# A minibinder against a bacterial phosphoesterase

The starting design is an 86-residue minibinder that lays a loop and two helices against a mostly loop-built surface of a bacterial phosphoesterase. All structures and binding effects here are computational estimates, and none has been checked by experiment.

Target sequence: MPSARRLAAARFLVVRASCTMQPTVRRRTAASDMRIGLIGDTHYPEAGPLWDEAYDTLRGVDLILHAGDLHVVEVLDWLEQRCGAPVLAVRGNGDDGGAGRPVCPDDARLKPVQLVDAGGLRIGMVHDATLPEQPHRTLDHIMHHHFGGRVDVLIHGDTHVPEVATMRGVLLVNPGSPVFPRNLSRQLGTVGFIDVRAGAAIAWIHDLATARSLQRPTSNF

Starting binder sequence: MLYDYRNRPSTPRSRRDDLEKIRDDLAEFLQWLKEQEDPDVDLEGLVDQFFRSLQLRFGGYFGPYIERQRRRFRRIARVLKRRLRQ

The predicted pose of the binder on its target:
């Protein structure tokens, strides 16, 4: 018998639109106005090629956001070609000369931060959000520093650890790494999704190894 | 010394990158700490809070280094507090 696999019986966090509104939790079906695929910390070629499972899982989304540490810009081309969606990315440390690596060339899809307006929500992305909070660096400070103001959704990477959480009305999402989870070894890891509909968003993590959608409760920051 | 030997690019997220982030955070926090002007603020408590967060982010390999820096920063905080009370 083939392995037990699942239909994603997904459990998701729901974020309602507005800087002043608290998000709500709800279960998500497949229907949405827009689906955004999330991927990060692909580290090509050091972590090896991206798995076919990652491309297959992301196929059919409306937009892909890459949270940084691509190491080569061709990762964006491969995602566009194989998933059929436009891609926007942020520079991670390894894309900007960290650890003596070459700086990734300029590319219109690759910026220090990304801001996307979708469904009345403001979605910000930066590679290292420098969480958890510190005395000199609160969530509001982080958002103002990177985006000039508050966002409804903050996407980040760097840790290779997937996360979906809310903090003071902000949906926090880290897709982890699809190839090098927890920065331990090359193996099937994770990607993420955000479904946006009429001023609300929900996010979840998809585990490539089990082909299951995960909701990972993360402690408050 | 030790960092160069063990931070060869054998893993996607390197120890060299982490050390650079730690040092940048230390410098940023030190500057912020020096800018505190309220003599009643618990500067040593803020130091402990900052270093607790830093241990959560980097505490594995760099745990002992971070703890040594915490002790140093507590001494700095005591000097800064004394100056505010002059």
């Amino acid at each position: 018998m083939p392995s037990a696999r699942r239909l994603a019986a997904a459990r998701f966090l729901v974020v309602r639109a507005s800087c002043t509104m608290q998000p709500t939790v709800r279960r998500r079906t497949a229907a949405s106005d827009m689906r955004i695929g999330l991927i990060g910390d692909t580290h090509y070629p050091e972590a090896g090629p991206l798995w076919d499972e990652a491309y297959d899982t992301l196929r059919g989304v409306d937009l892909i956001l890459h949270a940084g540490d691509l190491h080569v810009v061709e990762v964006l081309d491969w995602l566009e070609q194989r998933c059929g969606a436009p891609v926007l990315a942020v520079r991670g440390n390894g894309d900007d000369g960290g650890a003596g690596r070459p700086v990734c060339p300029d590319d219109a899809r690759l910026k220090p931060v990304q801001l996307v307006d979708a469904g009345g929500l403001r979605i910000g992305m930066v590679h290292d959000a420098t969480l958890p909070e510190q005395p000199h660096r609160t969530l509001d400070h982080i958002m103002h520093h990177h985006f000039g103001g508050r966002v409804d959704v903050l996407i980040h990477g760097d840790t290779h650890v997937p996360e979906v959480a809310t903090m003071r009305g902000v949906l926090l999402v880290n897709p982890g790494s699809p190839v090098f989870p927890r920065n331990l070894s090359r193996q099937l890891g994770t990607v993420g999704f955000i479904d946006v509909r009429a001023g609300a968003a929900i996010a979840w993590i998809h585990d490539l190894a089990t082909a299951r959608s995960l909701q990972r409760p993360t402690s408050n920051f | 010394m030790l960092y160069d030997y063990r931070n060869r690019p054998s893993t996607p997220r390197s120890r060299r990158d982490d050390l650079e982030k730690i040092r940048d955070d230390l410098a940023e926090f030190l500057q912020w700490l020096k800018e505190q002007e309220d003599p009643d603020v618990d500067l040593e408590g803020l130091v402990d809070q900052f270093f607790r967060s830093l241990q959560l982010r980097f505490g594995g390999y760099f745990g002992p280094y971070i703890e040594r820096q915490r002790r140093r920063f507590r001494r700095i905080a005591r000097v800064l507090k004394r100056r505010l009370r002059q």

In the binder's loop, P12 rests against target H43, A47 and F180, while R13 hydrogen-bonds to target D158 and N183. Helix 1 forms salt bridges with target R101, D128, D158 and R137. Both helices surround the target's P135 and H136, and helix 2 continues along target T130 to Q134.

Each trial alters the working design, the best binder so far. Substitutions are always in the binder, and target residues are identified as such.

## The loop and both helices

True or false: T11→A + E28→F + W32→Y + F50→Y is predicted to bind less tightly than the starting design? T11 grazes target R101 and N183, E28 pairs with target R137, and W32 and F50 lie against target P135 and H136.

True, and by a wide margin. No reliable complex emerges. Losing a salt bridge while adding hydroxyls to a nonpolar contact may be costly, but the effects cannot be separated.

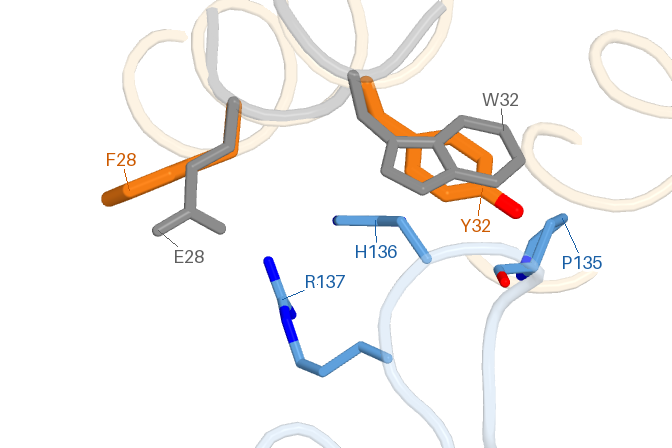
E28→F and W32→Y are overlaid on the earlier pose near target P135, H136 and R137, with old side chains gray, new ones orange and target residues blue. In every panel, a dashed line is a polar contact in that particular model; the text goes by what most predictions agree on, which may be fewer bonds.

Should we expect R13→I + E28→M + F29→L + Q49→M to leave binding intact, or change it? R13 bonds to target D158 and N183, E28 pairs with target R137, and F29 and Q49 touch target P135.

Change it, much for the worse, in the prediction. The binder's position becomes uncertain. One possible cause is that isoleucine cannot supply the side-chain hydrogen bond of R13.

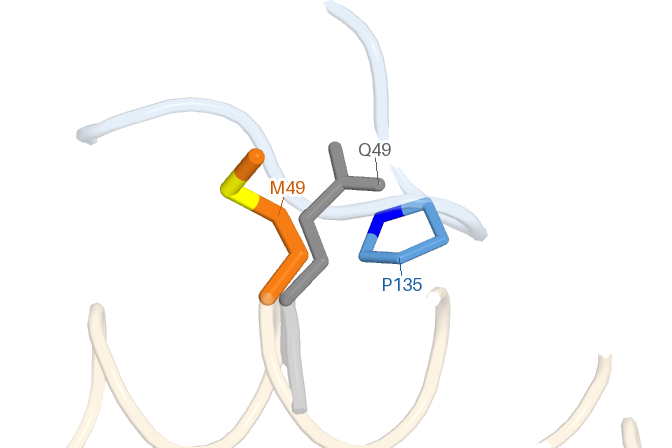
Q49→M is overlaid on the earlier pose beside target P135.

What is the net predicted effect of S14→A + R16→K + E28→D + R57→K? S14 and R16 lie by target A99, and E28 pairs with target R137. R57 pairs with target D128 and runs along target T130 to P132.

Essentially none, and the starting design stays. The binder shifts, loosening the loop contacts of P12 and R13. A14 and K16 make no lasting contact, D28 only brushes target H136, and K57 bonds to the backbone of target L131. The salt bridges at 28 and 57 are gone, which suggests that neither is indispensable.

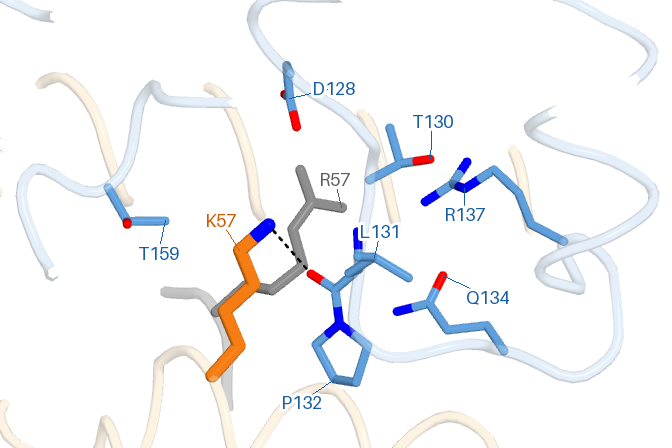
R57→K is shown with target D128, T130, L131, P132, Q134, R137 and T159.

## Helix 1 and its neighbors

Is predicted binding enhanced by K21→R? K21 forms salt bridges with target D128 and D158.

Yes, and this variant becomes the working design. R21 keeps both bridges and also reaches target N93, although D17 loses a hydrogen bond to target A99 and R57 leaves target P132. Arginine's broad, flat charged group probably fits this acidic site better than lysine's compact tip.

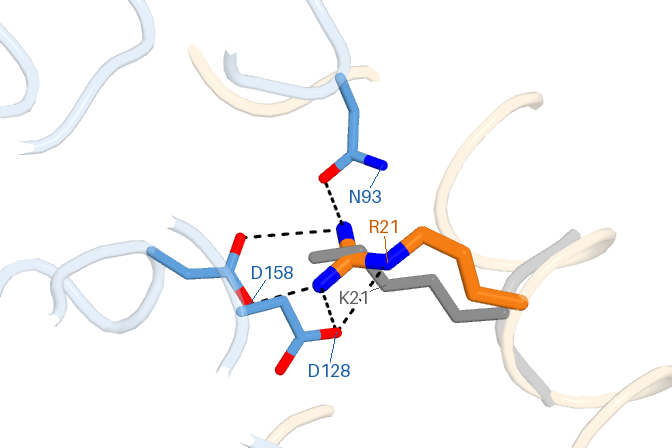
K21→R is shown with target N93, D128 and D158.

True or false: N7→P + E20→R + D25→N + L46→Q weakens predicted binding? N7 and E20 have no lasting target contact, D25 pairs with target R137, and L46 touches target P135.

False; modeled binding tightens, and all four substitutions are carried forward. R20 bonds to the backbone of target G98, N25 gives up the bridge and skims target Q134, Q46 still meets target P135, and P7 makes no contact. Q49 also gains a bond to the backbone of target E133. Arginine's reach may help, but it is not tested alone.

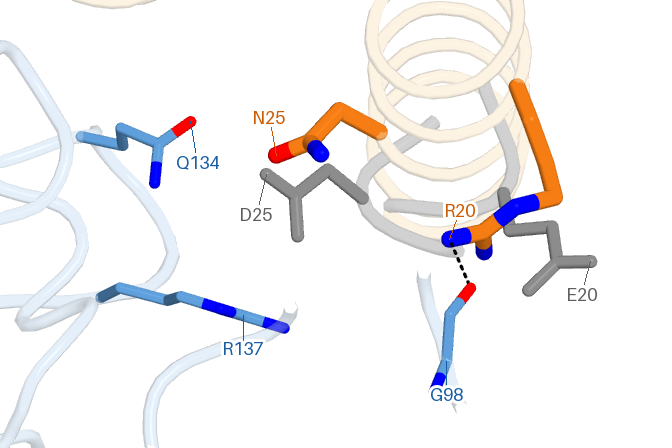
D25→N and E20→R are shown with target G98, Q134 and R137.

Should we expect R16→A + W32→F + K34→L + F50→M to change binding? R16 and K34 now have no persistent target contact. W32 covers target P135 and H136, and F50 meets target Q134 and H136.

Yes, for the better in the model, and the set joins the working design. F32 keeps the tryptophan's partners, M50 adds target P135, and N25 and S53 gain hydrogen bonds to target Q134. A16 and L34 remain out of contact. Smaller or more flexible side chains may let the helices settle around this loop, though the credit belongs to the whole set.

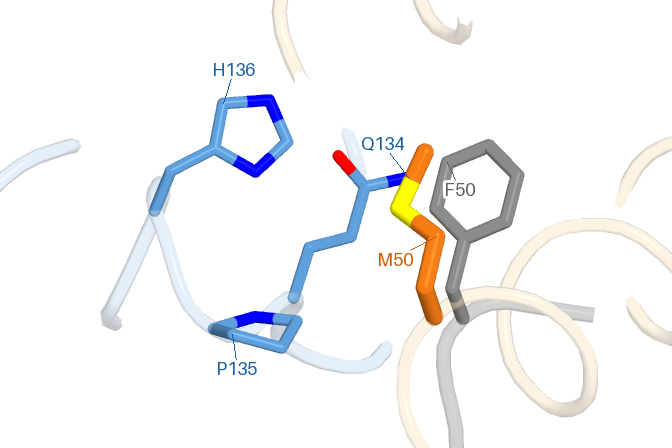
F50→M is shown with target Q134, P135 and H136.

## Helix 2 and the target's proline loop

What is the net predicted effect of R57→Y? R57 pairs with target D128 and lies along target T130 and L131.

A large loss. The model cannot place the binder with confidence. Since the earlier lysine variant fared about as well as its parent without the bridge, this site probably favors a flexible, positive side chain over a rigid, neutral ring.

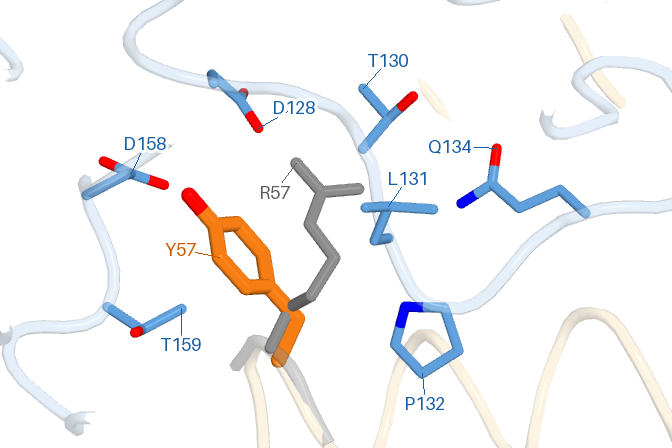
R57→Y is overlaid on the earlier pose near target D128, T130, L131, P132, Q134, D158 and T159.

Is predicted binding enhanced by P12→E + F29→L + Q46→Y + M50→F? P12 sits against target H43 and F180, and the other three all contact target P135.

No, it is greatly diminished, with no dependable binding arrangement. Earlier working designs accommodate F50, so suspicion falls more on the others. Glutamate, for example, puts a charge where proline offers a nonpolar ring.

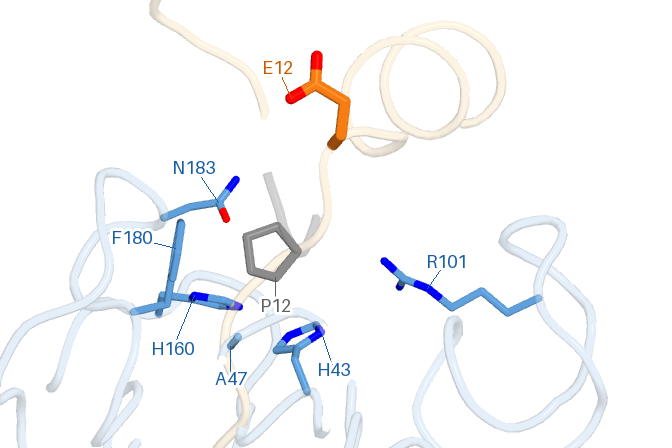
P12→E is overlaid on the earlier pose near target H43, A47, R101, H160, F180 and N183.

True or false: R20→E + F29→I + F32→L + L54→F lowers predicted affinity? R20 bonds to target G98, both phenylalanines cover target P135 and H136, and L54 grazes target Q134.

True, and sharply. The complex is no longer well defined. Aromatic faces stack well against proline and histidine, so removing both rings is a plausible cause, though an unisolated one.

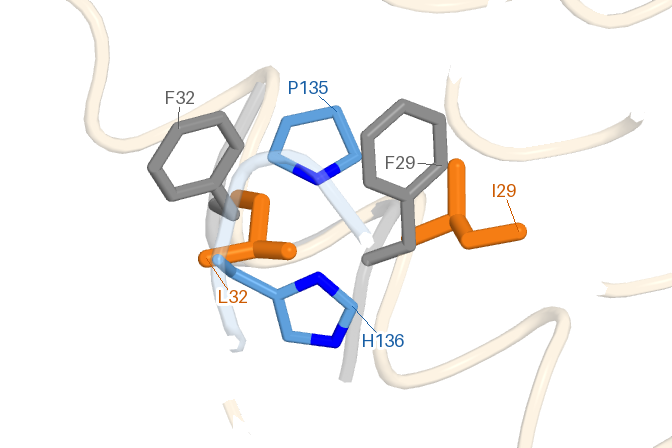
F32→L and F29→I are overlaid on the earlier pose beside target P135 and H136.

Should we expect L54→P to leave binding intact? L54 lies in helix 2 and has only slight contact with target Q134.

No, predicted binding becomes far worse, and no trustworthy pose remains. Proline lacks the backbone NH that a helix needs, so it probably distorts the stretch carrying S53, L56 and R57.

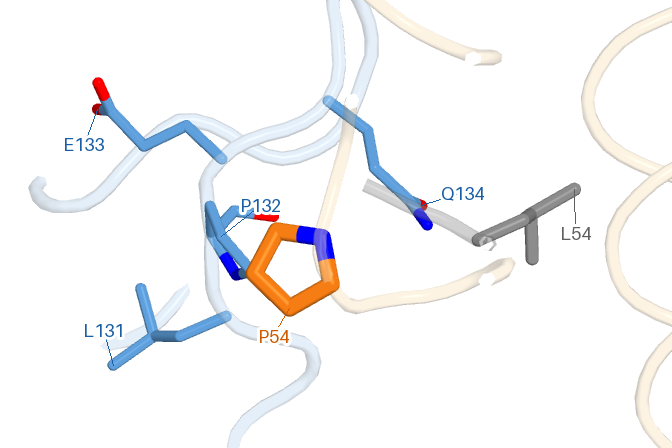
L54→P is overlaid on the earlier pose near target L131, P132, E133 and Q134.

What is the net predicted effect of Q49→L? Q49 leans against target P135.

A large loss, leaving the binder's placement unresolved. The contacts do not explain this, since leucine could also lie against proline. The amide's fleeting bond to target E133 in an earlier design hints that a polar tip matters.

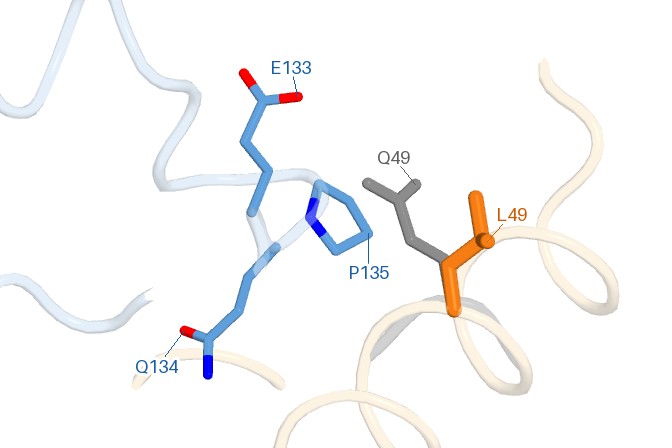
Q49→L is overlaid on the earlier pose near target E133, Q134 and P135.

Is predicted binding enhanced by F29→M + Q46→L + M50→E + L54→F? The first three positions gather around target P135, and L54 skims target Q134.

No, it falls steeply, and the model offers no convincing complex. L46 works in the starting design, so a charge at 50 or the missing ring at 29 seems a likelier cause.

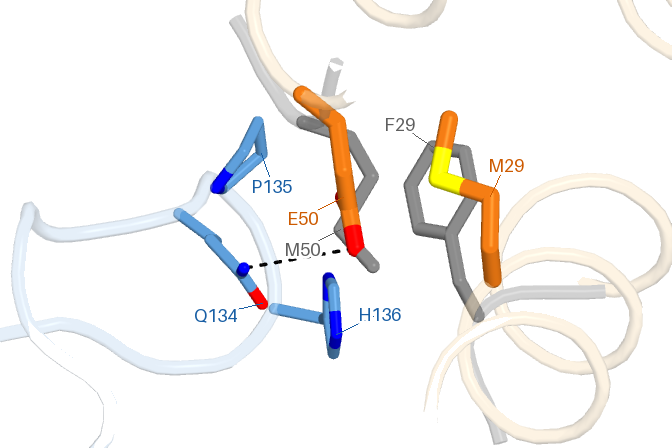
M50→E and F29→M are shown with target Q134, P135 and H136.

## Charged and aromatic contacts

True or false: D17→I + R21→Y + E28→Q + M50→K is predicted to bind less tightly? D17 touches target A99, R21 bridges target D128 and D158, E28 pairs with target R137, and M50 lies along target Q134 to H136.

True, far less tightly, with no settled pose. Tyrosine cannot balance the two aspartates, and lysine brings charge into a largely nonpolar contact. Either could contribute.

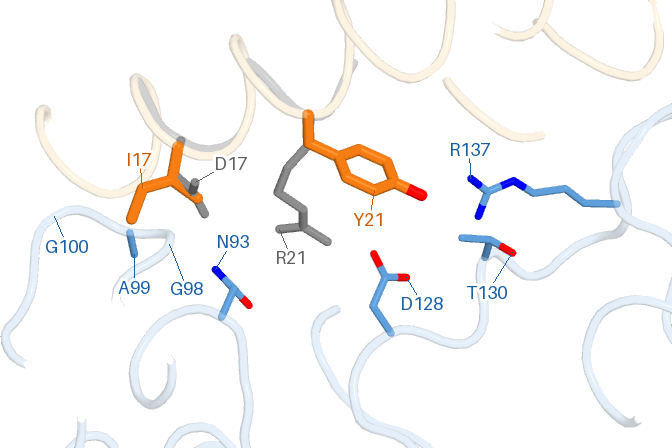
R21→Y and D17→I are overlaid on the earlier pose near target N93, G98, A99, G100, D128, T130 and R137.

Should we expect R13→L + D17→V + Q46→L + R57→S to change binding? R13 bonds to target D158 and N183, D17 meets target A99, Q46 meets target P135, and R57 pairs with target D128.

Yes, predicted binding worsens greatly, and the interface cannot be reliably modeled. Removing two arginines from beside the target's aspartates may be responsible.

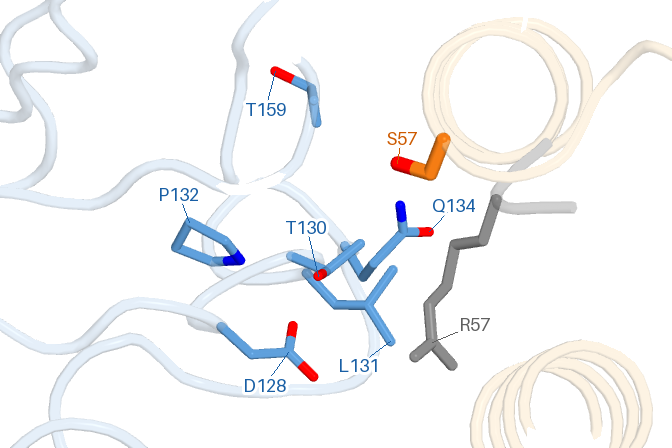
R57→S is shown with target D128, T130, L131, P132, Q134 and T159.

What is the net predicted effect of F29→W? F29 lies against target P135 and H136.

A large loss, with no credible placement of the binder. Tryptophan is aromatic too, but is probably too bulky here. Leucine, isoleucine and methionine at 29 appear only in much poorer combinations, consistent with a site that selects for both size and shape.

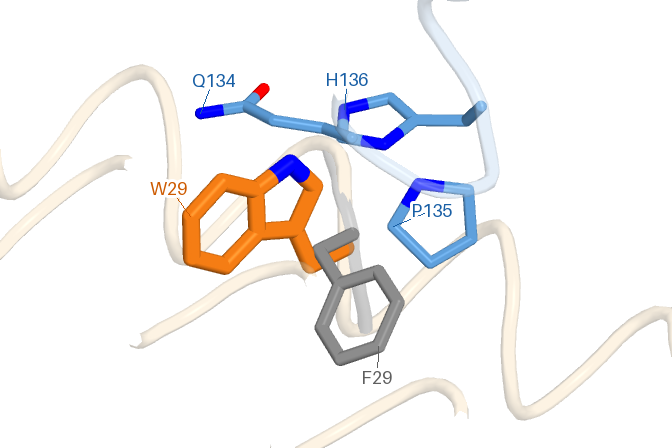
F29→W is overlaid on the earlier pose near target Q134, P135 and H136.

Is predicted binding enhanced by E28→S? E28 forms a salt bridge with target R137.

No, it is essentially unaltered, and E28 stays. S28 hydrogen-bonds to target H136 and R137, N25 gains a bond to target R137, and S53 loses its bond to target Q134. The new hydrogen bonds appear to compensate for the missing charge.

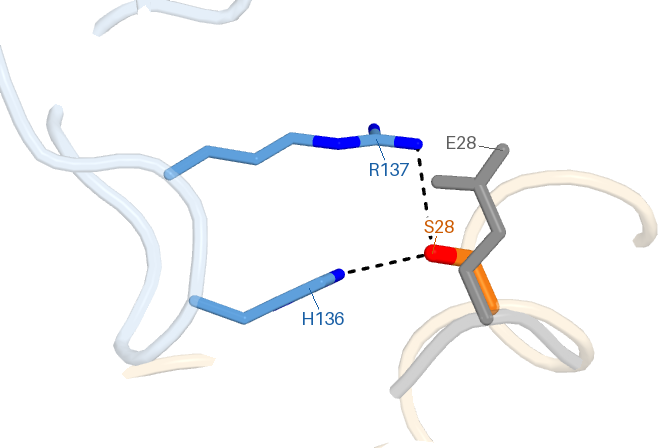
E28→S is shown with target H136 and R137.

## The whole interface

The best design comes from the sixth trial and carries N7→P + R16→A + E20→R + K21→R + D25→N + W32→F + K34→L + L46→Q + F50→M. Its interface is confidently modeled, and it is predicted to bind far better than the start.

Final binder sequence: MLYDYRPRPSTPRSRADDLRRIRDNLAEFLQFLLEQEDPDVDLEGQVDQMFRSLQLRFGGYFGPYIERQRRRFRRIARVLKRRLRQ

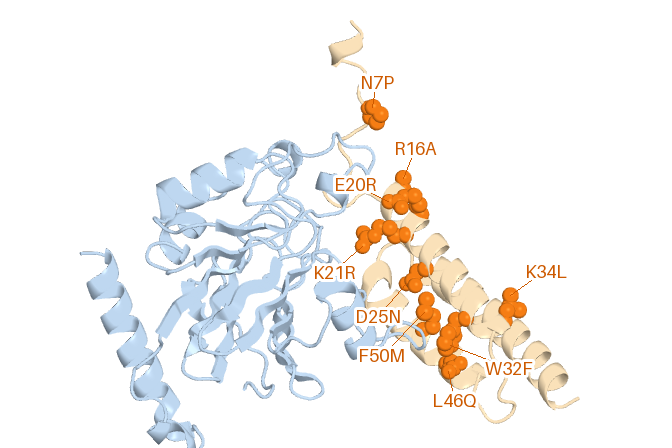
The final complex shows the target in pale blue and the binder in pale orange, with side chains that differ from the start as orange spheres.

The predictions favor positive side chains facing target D128 and D158: arginine at binder position 21, and arginine or perhaps lysine at 57. Around target P135 and H136, they favor phenylalanine at 29 and glutamine at 49, supported by F32, Q46 and M50. Position 28 accepts glutamate, serine and apparently aspartate. The binder's P12, R13, R20, N25 and S53 add nonpolar contact and hydrogen bonds, though none is tested alone.

The clearest things to avoid are tryptophan at 29, leucine at 49, tyrosine at 57 and a helix-breaking proline at 54. Evidence from combined substitutions also cautions against charge at 12 or 50, and against nonpolar replacements for R13.